Side-chain replacements in a minibinder against a Paludibaculum HicB family antitoxin

The starting design was a 90-residue minibinder modelled against a HicB family antitoxin from a type II toxin-antitoxin system of Paludibaculum.

Target sequence: MADQYIAVVEQGERNLSAYFPDLPGCVATGSDLEELKANLAVALRRHLEAMRAHGEEPPAPGTQFLTVETP

Starting design: MSEELRKKVENLAEDHKELATIVMKRMPGKYKGSRESIAFSIRLQERDFIEENVKDEEERKEAYKLAEELFEKYFEEAEKEAEEWEKKNR

Folding the sequences together gives this model.
Amino acid sequence: MADQYIAVVEQGERNLSAYFPDLPGCVATGSDLEELKANLAVALRRHLEAMRAHGEEPPAPGTQFLTVETP
Amino acid sequence: MSEELRKKVENLAEDHKELATIVMKRMPGKYKGSRESIAFSIRLQERDFIEENVKDEEERKEAYKLAEELFEKYFEEAEKEAEEWEKKNR
């Protein structure tokens, strides 16, 4: 059972930008979702490795998302 | 380095300025404590781009120099923009 972290994706003027609410500083860009997802996976792996190398346990994933229709 | 490579490095740096600006605005209470992590992530992605797309050692040195110069400038600009946004939205 692998932990999953939620990434927030924003469309900017240049491309897609993303970050993980539960892992401040873990960020990536991509020209489309496929590229972004690949870049996020690399960024996530390296971020978690760096945390563990410094004796820190990565936080448990704590973010959920909901969609709510506007009234 | 070639003009094509220079433009690619410049475009990447601008993409990363937008990224830094967006992230800092979304995590205003935490971005200051995560500043080095954001910078590390961006620099690593720029390094990966250069290593993947540039095989000549001398061109790599030139690309790294340009990327770092642009990073220093653009990261500071992103921080200033995020700070001004935070002041307006507090």

The binder's first helix lay across the target's strands, with Leu19, Ile22 and Val23 forming a nonpolar face and Arg26 making a salt bridge to target Glu10. Earlier in that helix, Asn11, Glu14, Asp15 and Glu18 gathered around the target loop that carries Arg14. The second helix ran past target Pro24 and Gly25, hydrogen-bonded to the backbone of target Val27 through Ser41 and Gln45, and paired its Asp48 with Arg46 on a target helix.

All structures and outcomes here were computed predictions, and none was confirmed by experiment. Each mutant was compared with the template, meaning the best design up to that point, and every replacement was in the binder.

(1) Changing asparagine 11 to glutamate and methionine 27 to alanine lowered predicted affinity. Asn11 had made a backbone hydrogen bond with target Arg14, whereas Glu11 only grazed that residue. Met27, in the loop between the helices, had rested on target Tyr19 and Pro24, and the much shorter alanine kept no lasting contact. Either loss could have been responsible.

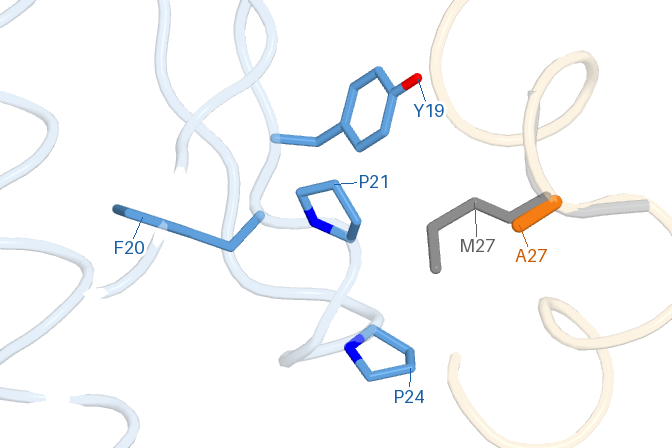
Methionine 27 to alanine near target Tyr19 and Pro24, with the old side chain gray, the new one orange and target residues blue. These views use one predicted model apiece and draw its polar contacts as dashes; the text counts only contacts that most of the models share.

(2) The mutant with isoleucine 22 to leucine and arginine 47 to lysine came out behind in the prediction. Ile22 had touched target Glu10 and Ser17, while leucine kept only Glu10, although binder Tyr31 picked up target Pro24. Neither side chain at position 47 held a contact. Leucine branches farther from the backbone than isoleucine and may have fitted the strands less closely.

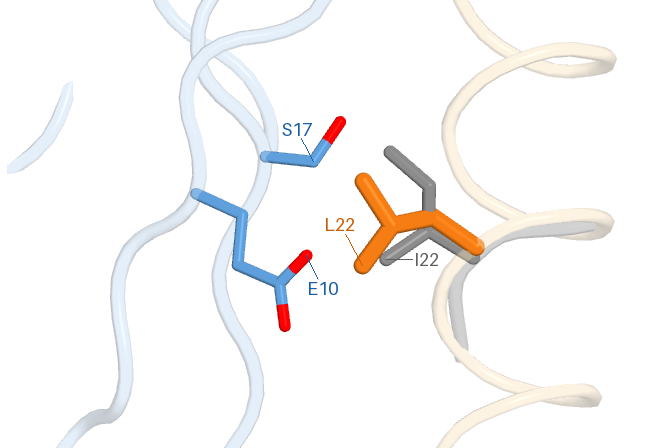
Isoleucine 22 to leucine, with target Glu10 and Ser17.

(3) With aspartate 15 to glutamate and serine 34 to aspartate, computed binding went down. The longer Glu15 still hydrogen-bonded to target Asn15 but lost the salt bridge to target Arg14. Binder Asn11 gained a hydrogen bond to that arginine, while binder Glu18 now lay near the like charge of target Glu13. Asp34 stayed against target Pro24, whose nonpolar ring offers a carboxylate no partner.

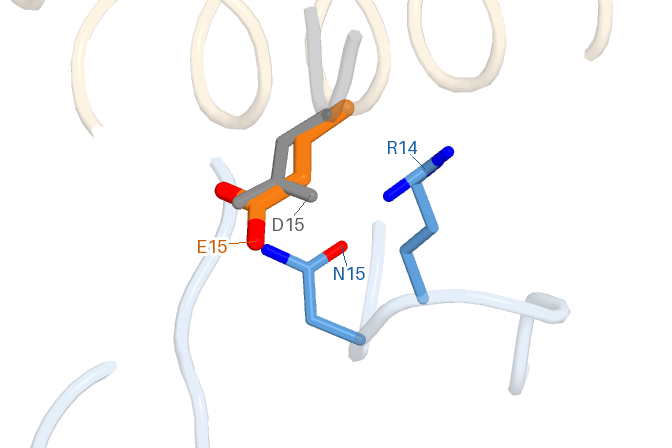
Aspartate 15 to glutamate beside target Arg14 and Asn15.

(4) Leucine 19 to glutamate, together with arginine 26 to serine, was predicted to destabilize the complex severely. In the template, Leu19 covered target Ser17, Val27, Ala28 and Thr29, and Arg26 paired with target Glu10 while leaning on target Tyr19. The mutant could not be placed reliably, so its contacts were unknown. Burying a charge and removing a salt bridge were both plausible causes.

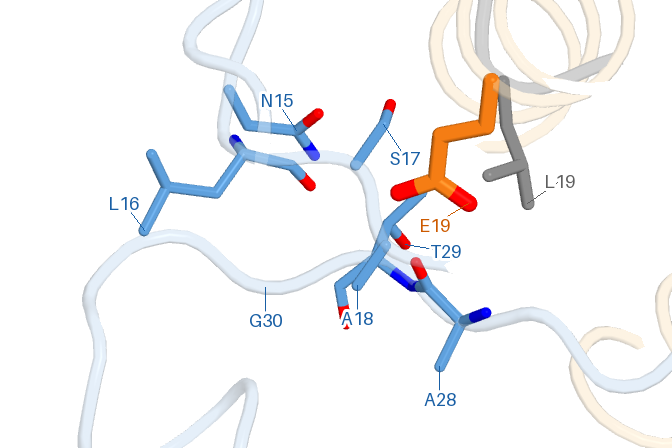
Leucine 19 to glutamate, laid onto the template's pose, near target Ser17, Ala28 and Thr29.

(5) After the replacements glutamate 14 to serine and glutamate 18 to lysine, predicted affinity fell steeply, and no dependable binding arrangement emerged. Glu14 had formed a salt bridge with target Arg14, and Glu18 had hydrogen-bonded to the backbone of target Glu13 and Arg14. A lysine side chain cannot accept such bonds, and its positive charge may also have repelled the arginine.

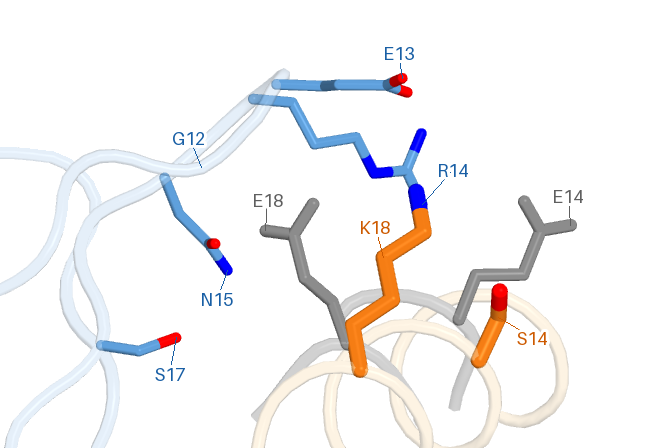
Glutamate 18 to lysine and glutamate 14 to serine at the target loop from Gly12 to Asn15.

(6) Aspartate 15 to phenylalanine with leucine 44 to threonine was expected to hurt. The ring lay against target Arg14 and Asn15 but could supply neither the aspartate's salt bridge nor its hydrogen bond. Binder Glu14 and Glu18 also lost contacts with that arginine, suggesting that the bulk disturbed its neighbours. Thr44, like the leucine before it, touched target Arg46.

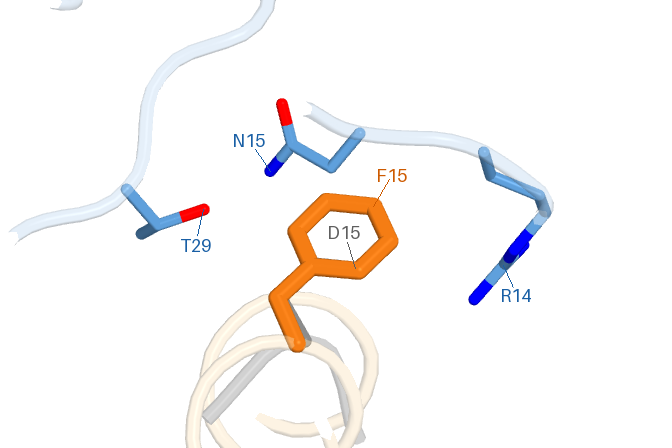
Aspartate 15 to phenylalanine, with target Arg14, Asn15 and Thr29.

(7) Combining glutamate 14 to leucine with aspartate 15 to asparagine raised predicted affinity, and this mutant became the template. Both positions gave up salt bridges to target Arg14, but Leu14 still lay against it, and binder Asn15 and Asn11 now hydrogen-bonded to it. Binder Asn15 also stayed in contact with target Asn15. Arginine has a nonpolar stem and a polar tip, so packing combined with neutral hydrogen bonds may have suited it better than a cluster of acids. The share of each replacement remained unresolved.

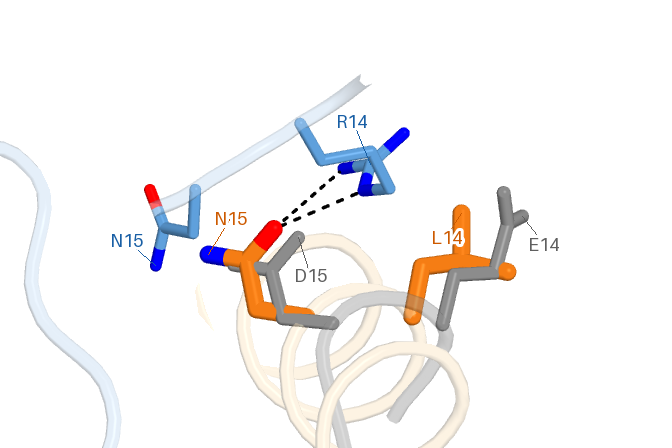
Aspartate 15 to asparagine and glutamate 14 to leucine beside target Arg14 and Asn15.

(8) Isoleucine 38 to leucine and leucine 44 to aspartate left computed binding about the same, and the template was retained. Leu38 kept the contact with target Val27 but not Gly25, while Asp44 exchanged packing against target Arg46 for a salt bridge. Elsewhere, contacts appeared at target Pro21 and Pro24 and were lost at Ser17, Gly25 and Val27. The gains and losses may have cancelled.

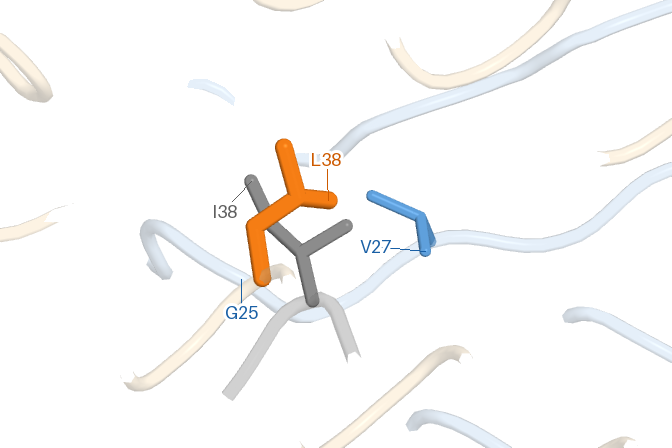
Isoleucine 38 to leucine, with target Gly25 and Val27.

(9) A mutant carrying leucine 19 to glutamine and arginine 47 to aspartate came out far behind in the prediction. Gln19 still reached target Val27, Ala28 and Thr29 and added a hydrogen bond to the Ala28 backbone, but it lost Ser17. Asp47 had no lasting contact, though it removed a positive charge from beside target Arg46. The likelier cause was the cost of burying a polar amide where leucine had been.

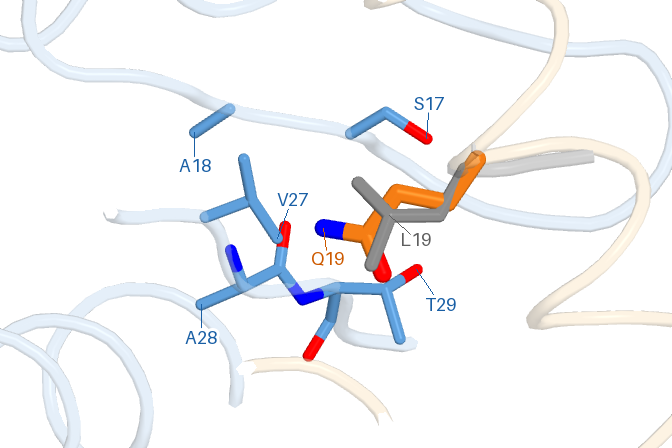
Leucine 19 to glutamine over target Ser17, Val27, Ala28 and Thr29.

(10) Serine 34 to leucine with glutamate 46 to methionine was predicted to stabilize the complex, and both were carried forward. Leu34, early in the second helix, met target Pro24 as serine had, but offered the ring more nonpolar surface. Binder His16 also gained a contact with target Thr29. Position 46 made no steady contact before or after, so any contribution from it was presumably indirect.

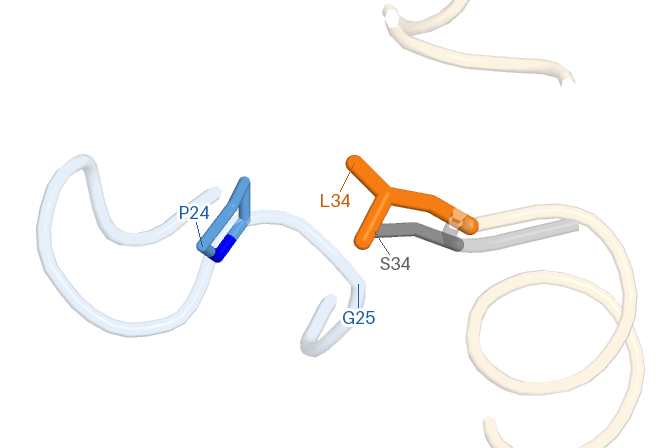
Serine 34 to leucine next to target Pro24 and Gly25.

(11) Returning asparagine 15 to aspartate while changing leucine 34 to lysine sent computed binding down. Asp15 regained its salt bridge to target Arg14 in place of a neutral hydrogen bond, and Lys34 remained on target Pro24. The result fitted a preference for uncharged side chains at these sites, without showing which mattered more.

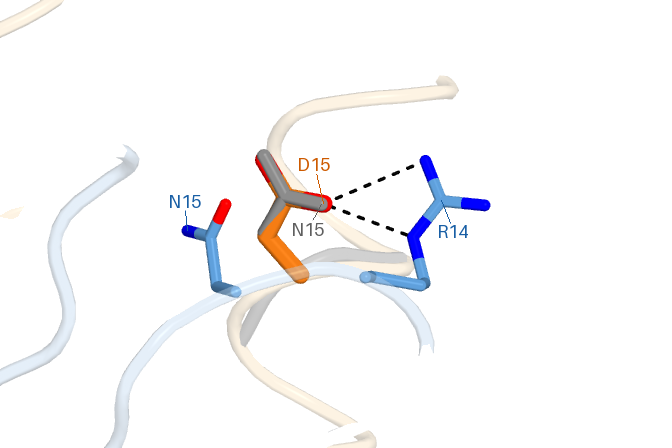
Binder asparagine 15 to aspartate, with target Arg14 and Asn15.

(12) Leucine 19 to alanine with valine 23 to isoleucine was expected to hurt greatly. Alanine only brushed target Ser17 and Thr29 and no longer reached Val27 or Ala28, and binder Ile22 lost its contact with target Ser17. Ile23 kept valine's partners, target Tyr19 and Val27, which pointed to the gap at position 19 as the more probable cause.

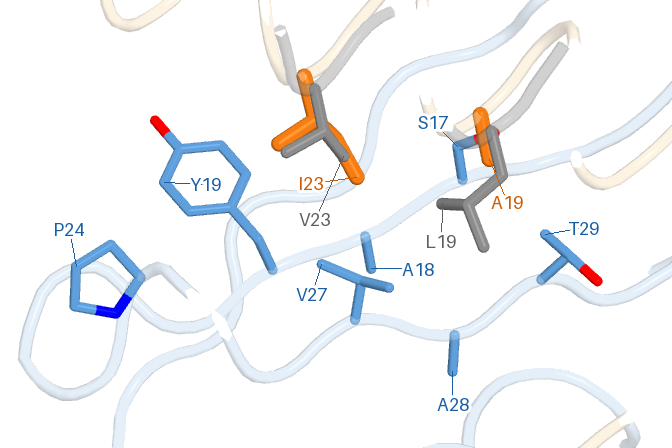
Valine 23 to isoleucine and leucine 19 to alanine over target Ser17, Tyr19, Val27 and Thr29.

(13) With phenylalanine 40 to tyrosine and isoleucine 42 to arginine, predicted affinity dropped sharply. These second-helix residues had modest roles in the template, where Phe40 rested on target Ala50 and Ile42 just reached target Val27. The mutant's position on the target was uncertain, and the old contacts did not explain so large an effect. A charge at position 42 might have disturbed the binder's own packing.

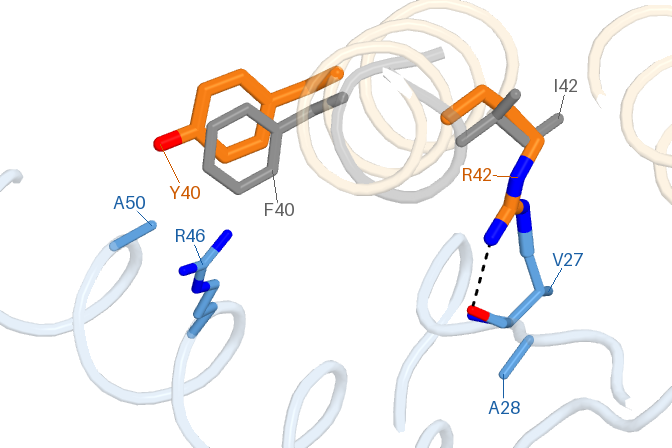
Phenylalanine 40 to tyrosine and isoleucine 42 to arginine, with target Val27, Ala28, Arg46 and Ala50.

(14) The pair methionine 27 to leucine and tyrosine 31 to tryptophan came out ahead in the prediction and entered the template. In the preceding template Met27 touched only target Pro24, whereas Leu27 spanned target Tyr19 and Pro24. A branched, less flexible side chain may have settled better against those rings. Trp31, like the tyrosine, had no persistent target contact, although an indirect effect could not be excluded.

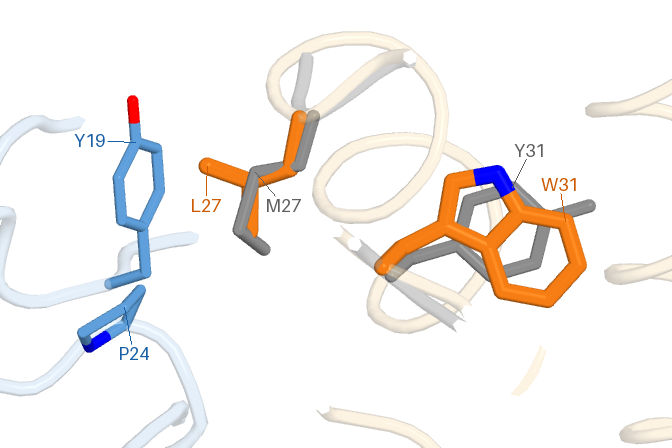
Methionine 27 to leucine and tyrosine 31 to tryptophan, with target Tyr19 and Pro24.

(15) Histidine 16 to threonine and glutamate 18 to asparagine were together predicted to destabilize the complex strongly, leaving no trustworthy placement. His16 had lain against target Thr29, and Glu18 had hydrogen-bonded to the backbone of target Glu13, Arg14 and Asn15. A carboxylate is well suited to a run of backbone NH groups, and the shorter, neutral asparagine probably could not take its place.

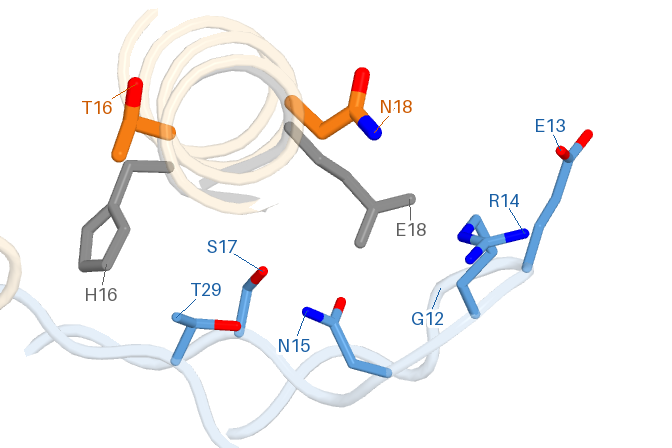
Glutamate 18 to asparagine and histidine 16 to threonine, with target Gly12 through Asn15 and Thr29.

(16) When leucine 19 to alanine was paired with serine 37 to alanine, computed binding went far down. Ala19 only skimmed target Ser17, Ala28 and Thr29. Ala37 stayed against target Gly25 but lacked the hydroxyl that had bonded to its backbone. Ala19 had now accompanied a large loss with two different partners, which strengthened the case for leucine there.

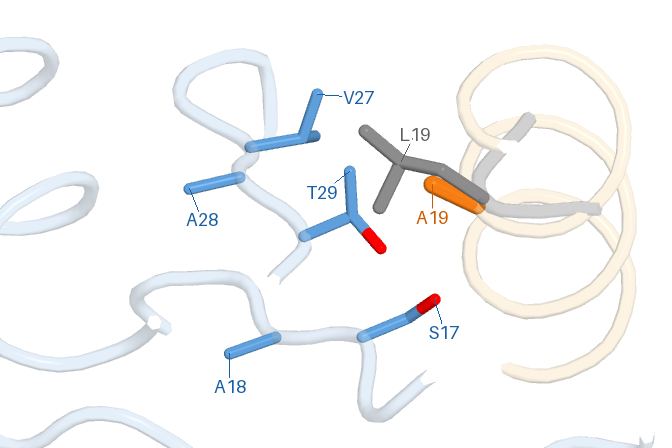
Leucine 19 to alanine above target Ser17, Val27, Ala28 and Thr29.

(17) Glutamate 18 to isoleucine with leucine 34 to histidine brought a large fall in predicted affinity. Ile18 still touched target Arg14 but lost target Gly12 and all the hydrogen bonds to the loop backbone, and His34 remained on target Pro24. Binder Asn15, Leu27 and Ser37 each lost an interaction as well. This suggested that nonpolar contact could not substitute for the glutamate's bonds, although the histidine may have contributed.

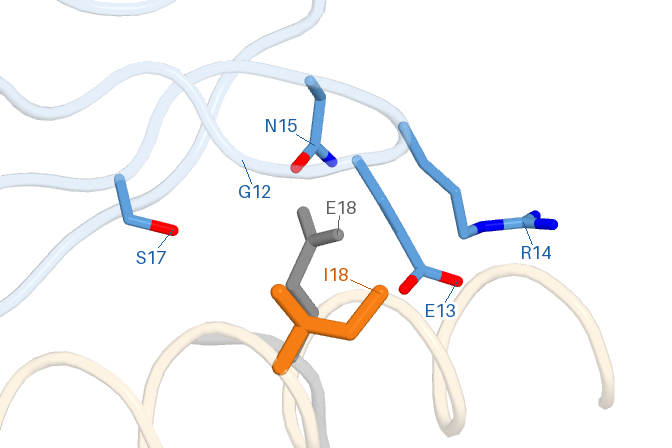
Glutamate 18 to isoleucine beside target Gly12, Glu13, Arg14 and Asn15.

(18) The mutant with leucine 19 to tyrosine and leucine 44 to glutamine fell far behind in the prediction and had no well-defined position on the target. Leu19 had covered the strand surface from target Ser17 across to Thr29, where tyrosine was probably too bulky. Leu44 had rested on target Arg46, and its earlier replacements had accompanied milder outcomes, making it the less likely cause.

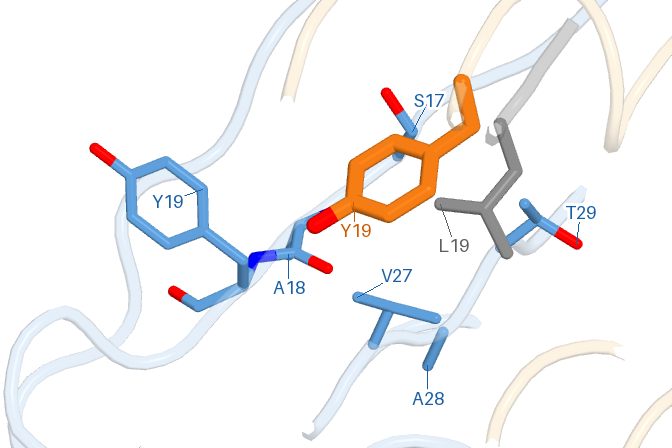
Leucine 19 to tyrosine, with target Ser17, Tyr19, Val27, Ala28 and Thr29.

The best design overall was mutant 14, which came out far ahead of the starting design in the prediction and had a confidently modelled interface. It carried the new residues Leu14, Asn15, Leu27, Trp31, Leu34 and Met46.

Final design: MSEELRKKVENLALNHKELATIVMKRLPGKWKGLRESIAFSIRLQMRDFIEENVKDEEERKEAYKLAEELFEKYFEEAEKEAEEWEKKNR

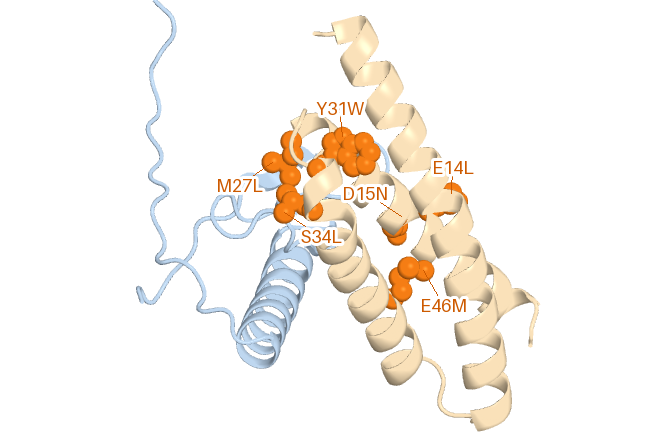
The final complex, with the target pale blue, the binder pale orange and side chains that differ from the start shown as orange spheres.

The predictions favored a binder anchored by Leu19 on the target's strands and by Glu18 on the backbone of the target's Arg14 loop. Every mutant that altered either fell far behind, although each also carried a second replacement. Around target Arg14, the favored combination was leucine at binder position 14 with neutral hydrogen-bonding asparagines at 11 and 15. Around target Tyr19 and Pro24, it was leucine at binder positions 27 and 34, whose effects were not separated from those of Trp31 and Met46.

The rest of the favored interface used the nonpolar Ile22, Val23 and Ile38 on the strands, with His16 against target Thr29, and Phe40 and Leu44 on the target helix. Binder Ser37, Ser41 and Gln45 hydrogen-bonded to the backbone of target Gly25 and Val27, while binder Arg26 and Asp48 formed salt bridges with target Glu10 and Arg46, respectively. The predictions argued most strongly against a small, polar or aromatic residue at position 19 and against losing the carboxylate at 18. They also disfavored charge or bulk at 15, charge at 34, and the combination of Tyr40 with Arg42.